# Side-chain substitutions in a minibinder against a DUF4145 protein

Target, a DUF4145 domain-containing protein from Micrococcaceae: MASRVCGYCGVHAHFTPAGETSVVHDEETEGAIIYVQAAFSCAACKLLSLGSTDIFAGSSEWAYELVAGEEVKYWSAIGVESWLPDNGGPKIANLPATVQKASEEAFKSFKAGQHMAAILMARTTIEATAKAHGIDKGTLASKIKKMHDQHLILVSTKTAADAIRDFGNDMAHGDLDVAVAWSDARDCVQLMELILREVFELPHLASQLEARAAKRKAQSVPAEQ

Starting minibinder, 88 residues: SPDDEEIDKLIKELLEVYGKNERKSKKVLKRIKDFIDKKPEAADKFADRLFKAMMKALEEAHDAGDEGKVEFLMKSFARLLKELIKIF

Modelled complex:
Amino acid sequence: MASRVCGYCGVHAHFTPAGETSVVHDEETEGAIIYVQAAFSCAACKLLSLGSTDIFAGSSEWAYELVAGEEVKYWSAIGVESWLPDNGGPKIANLPATVQKASEEAFKSFKAGQHMAAILMARTTIEATAKAHGIDKGTLASKIKKMHDQHLILVSTKTAADAIRDFGNDMAHGDLDVAVAWSDARDCVQLMELILREVFELPHLASQLEARAAKRKAQSVPAEQ
Amino acid sequence: SPDDEEIDKLIKELLEVYGKNERKSKKVLKRIKDFIDKKPEAADKFADRLFKAMMKALEEAHDAGDEGKVEFLMKSFARLLKELIKIF
């Protein structure tokens, strides 16, 4: 059983599997990643949402076996990572509140077909990311460069951030009659996601592991260190 | 040093199998847990070297122009770090 704010009724409700679970094997990894999804019923409004998760070989979730009629037990063990409809896209750990809000609007806009809004919110998300790291002055171009110079982002991520900036500049300069393709909005939102995982999620998890390691070292038996 | 060599070997093996082979991943994770349990003073060096190896792998995937691999590594490394946090 899972809980979330329902994308239809807006109530924070429990969600229960309402059908068979679909398992799809990722061909690119020869099945080492599986995509698991099912319909879930909202306890408040009864409308169905799609819940899904990716399971990787070697993870603790990989060991659980789907048994017909035991979908609740299965989903309670593996958890739901993504929802359709959703409030703002994939879960990304350790986002500051302003970054999270901006990125959720970018994902929400993209899924609603509001492609220009999605690109502009992706640009806003990059601005918020820079501000979260004390980089709050100058042009967006200079902020992206400073993030790279401070080793917050890789060169490929800087290139992606620059591309998102360029999309937003065209719109800000009054090129509003230029058609924005679905693929442009998709690319910008995907690039934004990669940036957020690189800047916030991966370093946060690494820092947590380092904190655990330091605790283990400090708690070691004195005679055995 | 023998510990440095074992750390580097464990990290290399882990990054080769994680997200690709469940049985091998479990075996390597168990060996890592056993190593850290026996030598908790090495845990911080392990974590530091692991993260550096992860970032190097991401950079190499980018330099090769393999966007699919970059996405795979970002997702798999996040999950792997969560698993290791439970072990440590």

The site centered on a helical stretch of the target from R197 to K217, where L202, L205, A206, L209 and A213 formed a nonpolar strip among charged residues. Binder helices 3 and 4 lay along it, and the starting design also reached target residues near G58 and S156. All structures and binding outcomes were computed from models, not measured.

Each mutant was made from, and compared with, the incumbent, meaning the best design so far. Residues below belong to the binder unless assigned to the target.

## The surface around target L209 and R216

For E41→R + A43→L, predicted binding was greatly weakened relative to the incumbent. A43 had rested against target A213, while E41 only grazed target K217. The mutant could not be placed reliably, so crowding by the larger leucine remained an inference.

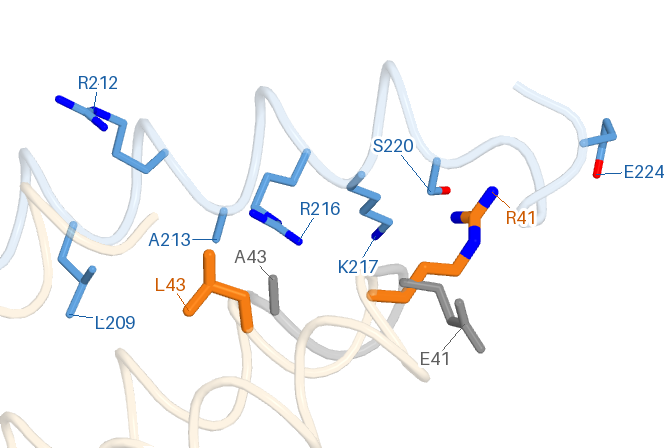
E41→R + A43→L near target A213, R216 and K217, with old side chains gray, new ones orange and target residues blue. Here and below, any dashes link polar atoms that lie close in one sampled model; the description keeps to bonds found in a majority of the models.

D37→Y + F77→K was flagged for a possible large loss of affinity. D37 had formed a salt bridge with target R216, which neutral tyrosine cannot reproduce, and F77 had lightly touched target L202. No dependable complex emerged, but both the missing ion pair and a charge beside the nonpolar strip were plausible costs.

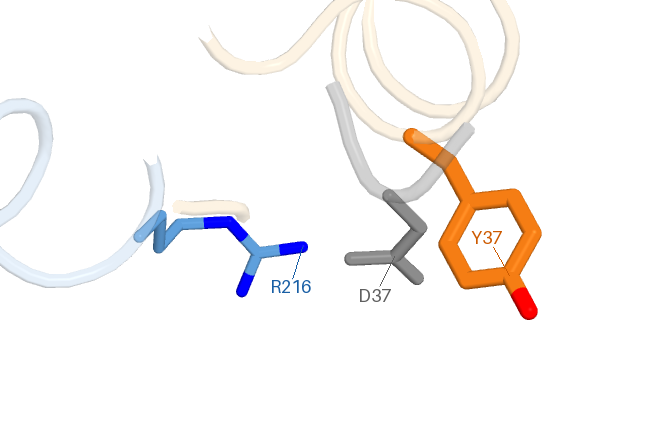
D37→Y beside target R216.

According to the prediction, S25→A + I85→L made the binder worse at holding the target. L85 retained contact with target Q208 and L209 and added packing and a backbone hydrogen bond with target R212. However, position 25 lost its faint contact with target G58, and G19 its backbone hydrogen bond to target A57, perhaps offsetting those gains.

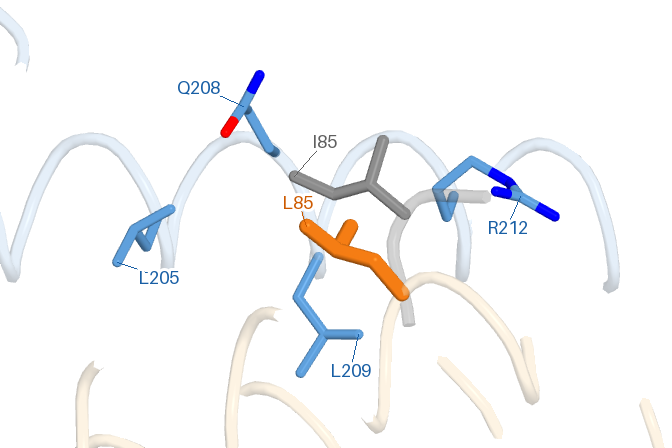
I85→L among target L205, Q208, L209 and R212.

Incorporating M74→D + F88→Y was expected to reduce affinity sharply. M74 had lain against target R197 and E198, and F88 against target L209 and A213. The mutant's placement was uncertain. Aspartate may have been repelled by target E198, or the tyrosine hydroxyl may have suited its nonpolar neighbors poorly.

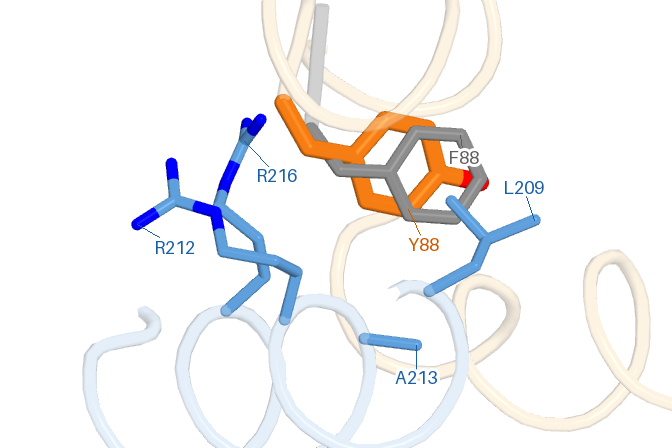
F88→Y, overlaid on the earlier pose, near target L209, A213 and R216.

## The patch around target G58 and W62

Carrying Y18→I + E22→F, the binder formed a predicted interaction that roughly matched the incumbent's. Position 18 lost contact with target G58, while position 22 kept that contact but left target W62. G19 again lost its hydrogen bond, suggesting that this patch contributed little and that this bond alone did not explain the S25→A + I85→L result.

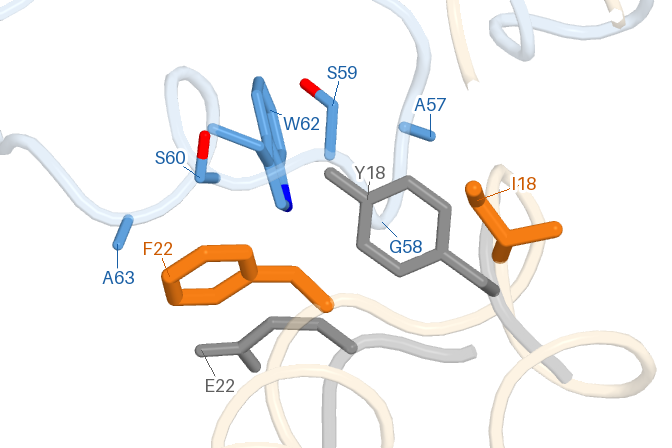
Y18→I + E22→F near target A57, G58 and W62.

The computed binding call for E22→Y + K82→L was a weakening. E22 had contacted target G58 and W62, and K82 target L205. Because the previous mutant tolerated an aromatic residue at 22, losing lysine was the likelier cause, although no reliable structure supported this. The starting design remained the incumbent.

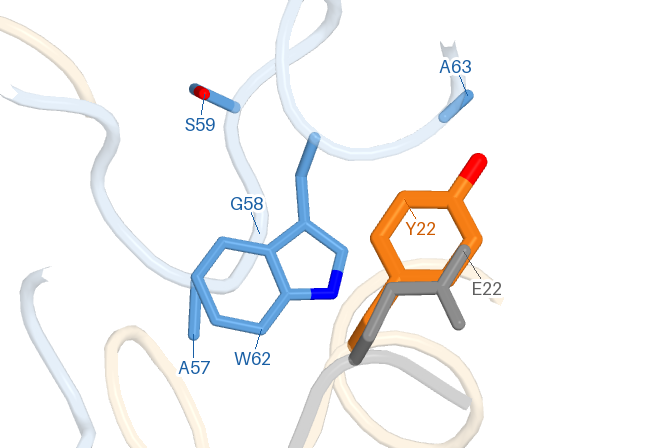
E22→Y near target G58, S59 and W62.

## The helical face and the adjoining loop

H62→L + M74→I was flagged for a possible affinity gain and became the incumbent. I74 kept methionine's contacts with target R197 and E198 and added target L194 and L202. L62 gave up a hydrogen bond to target S156 and only brushed target L154. The binder also shifted, losing contacts with target A57 and G58. Broader nonpolar packing by the branched isoleucine may have outweighed these losses, though neither substitution was tested alone.

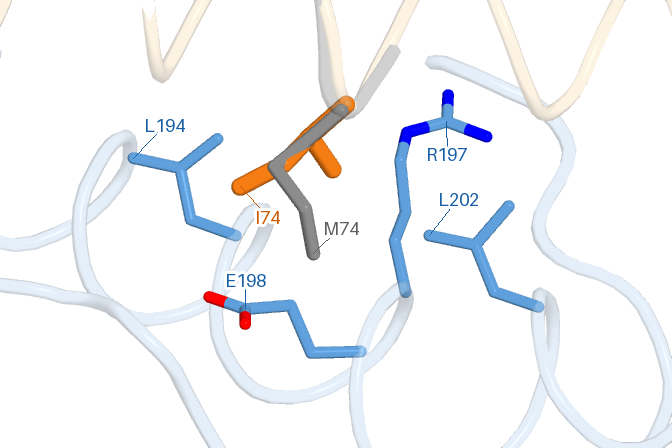
M74→I among target L194, R197, E198 and L202, with the old binder overlaid on the new pose.

The prediction indicated that A43→Y + D44→W left the binder far worse at holding the target. A43 had sat against target A213, and D44 had formed a salt bridge with target K217. No trustworthy arrangement was found. Two bulky rings probably fitted this close approach poorly, and tryptophan could not replace the charge pair.

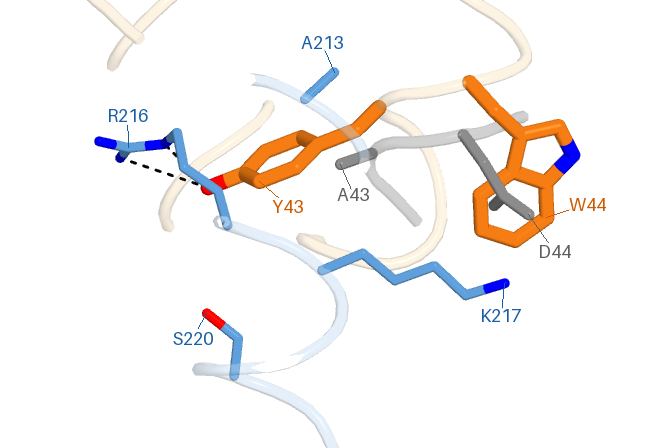
A43→Y + D44→W near target A213, R216, K217 and S220.

Incorporating A78→I + I85→L was predicted to boost affinity, and both substitutions were carried forward. Where alanine had reached only target E201, I78 also reached target R197, L202 and L205. L85 kept target Q208 and L209 but lost target L205. Since I85→L had also appeared in a lower-ranked mutant, filling space over the nonpolar strip at 78 seemed the likelier benefit.

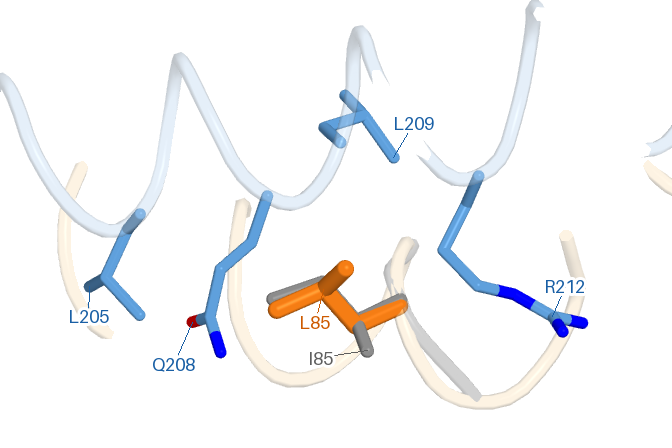
I85→L near target L205, Q208 and L209, with the old binder overlaid on the new pose.

Carrying F51→L + L62→H, the binder formed a stronger modeled interaction and replaced the incumbent. F51 had contacted only target A206, whereas L51 also met target L209 and E210. The restored histidine lay against target L154 and S156 and hydrogen-bonded to the target's S156 backbone and to target E198. Either leucine's fit or histidine's polar bonds, or both, could have accounted for the gain.

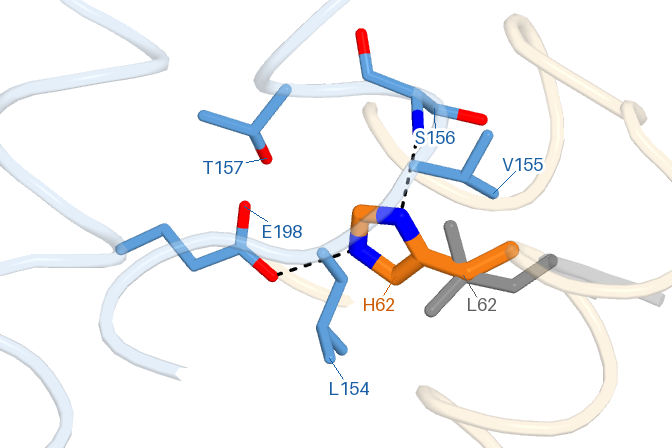
L62→H near target L154, S156 and E198, with the old binder overlaid on the new pose.

For A47→L + I74→Y, computed binding was greatly weakened. L47 added target E210 to its contact with target L209, and Y74 added contact with target L202 and a hydrogen bond to target E198. Yet the binder shifted, and L51 lost target L209 and E210. The larger side chains may have made their own contacts at the expense of the overall fit.

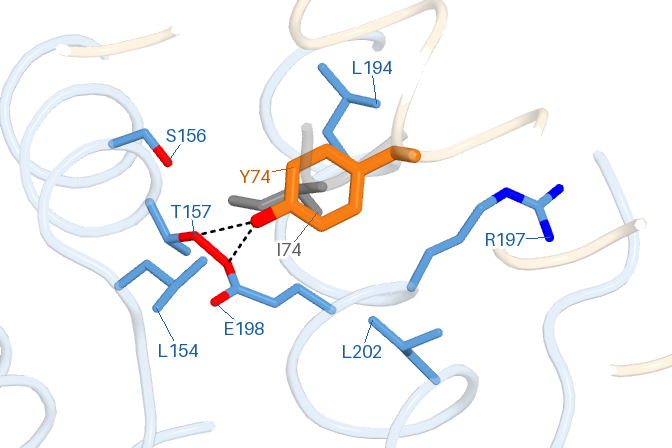
I74→Y among target L194, R197, E198 and L202.

## Binder helix 2, the C-terminal region and position 62

K26→E + I36→A was flagged as possibly neutral for affinity and was not retained. Position 26 had no consistent target contact with either charge. Position 36 exchanged packing against target R216 for a backbone hydrogen bond to it, which requires no large side chain. The pose shifted, with gains and losses elsewhere apparently balancing.

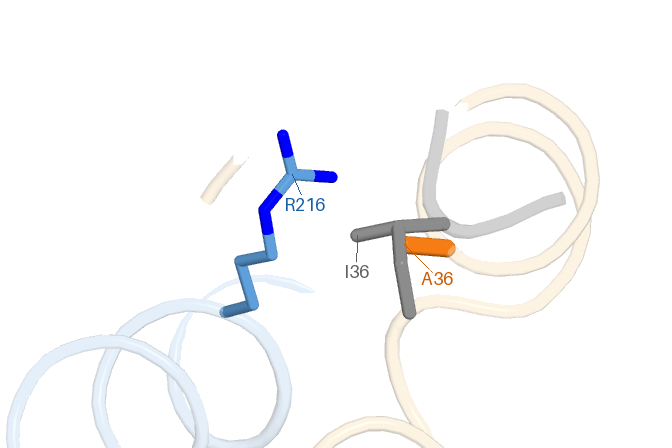
I36→A beside target R216.

According to the prediction, F77→P + L84→I loosened the binder's hold on the target. I84 preserved the contact with target L209, but P77 lost phenylalanine's marginal contact with target L202, and H62 lost both hydrogen bonds. Proline lacks the backbone NH that helices rely on, so it may have distorted helix 4.

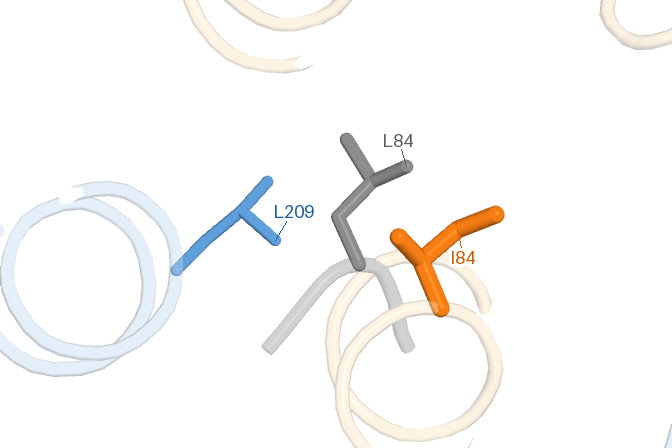
L84→I beside target L209.

Incorporating D63→K + F88→L was expected to leave affinity about the same, and the incumbent stood. Position 63 only skimmed target V155 with either charge. L88 lost the ring's contacts with target R212 and A213 but kept target L209 and the backbone hydrogen bond to target R216, suggesting that an aromatic ring was dispensable here.

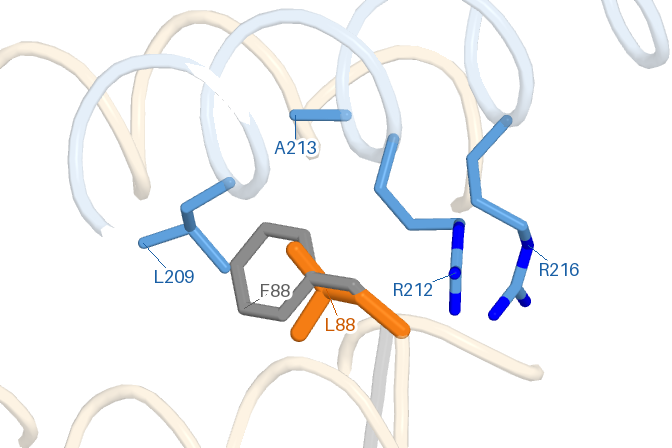
F88→L near target L209, R212, A213 and R216.

Carrying E22→L + I36→K, the binder formed a weaker predicted interaction than the incumbent. L22 gained contact with target W62, where glutamate no longer had a steady partner. K36, however, replaced packing against target R216 with a nearby positive charge, and I87 lost its backbone hydrogen bond to that arginine. Alanine had been tolerated at 36, so repulsion was a better explanation than lost bulk.

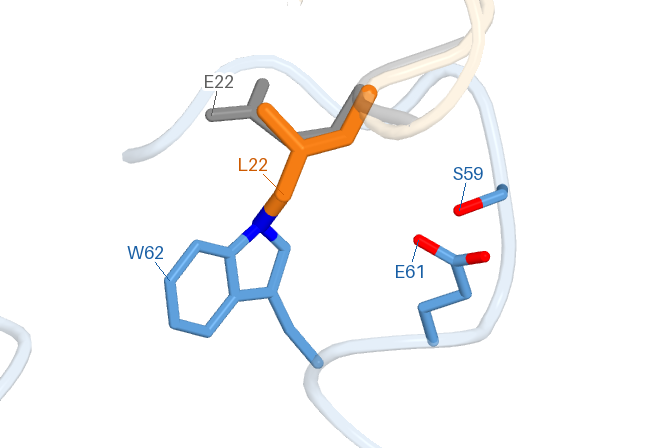
E22→L near target S59, E61 and W62, with the old binder overlaid on the new pose.

For D37→E + H62→M, predicted binding weakened relative to the incumbent. E37 kept the negative charge but, one methylene longer, lost the salt bridge and scarcely met target R216. M62 retained contact with target L154 but neither of histidine's hydrogen bonds. Either polar loss could have contributed.

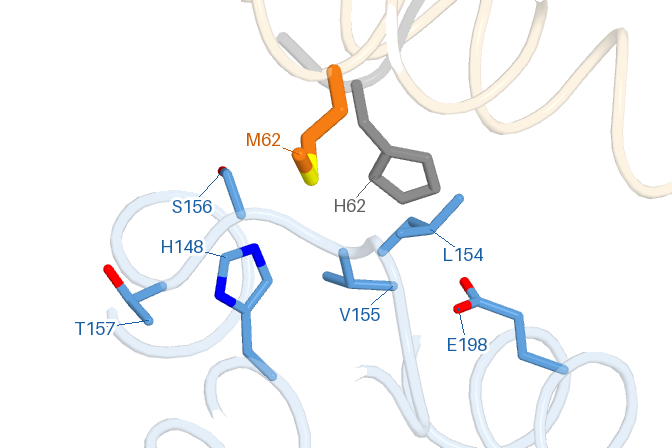
H62→M near target L154, S156 and E198.

## The interface as a whole

The best design came from the F51→L + L62→H mutant and was predicted to bind far better than the start. With H62 restored, its net substitutions were F51→L + M74→I + A78→I + I85→L.

Final sequence: SPDDEEIDKLIKELLEVYGKNERKSKKVLKRIKDFIDKKPEAADKFADRLLKAMMKALEEAHDAGDEGKVEFLIKSFIRLLKELLKIF

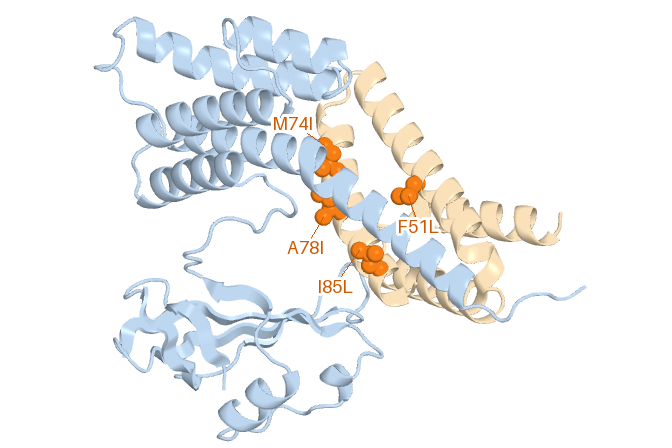
The final complex, with the target pale blue, the binder pale orange and side chains that differ from the start shown as orange spheres.

The predictions favored medium-sized aliphatic side chains along the target's helical face from L194 to L209, supplied by binder L51, I74, I78, L81, L84 and L85. Around this core they favored small residues at 43 and 47, a hydrogen-bonding histidine at 62, and aspartates at 37 and 44 opposite target R216 and K217. K82 added a salt bridge to target E201, and position 88 accepted either phenylalanine or leucine.

Because substitutions came in pairs, these individual preferences remained inferences. On that basis, the predictions argued against bulky residues at 43, 44 and 47, aspartate or tyrosine at 74, lysine or proline at 77, and a positive charge beside target R216.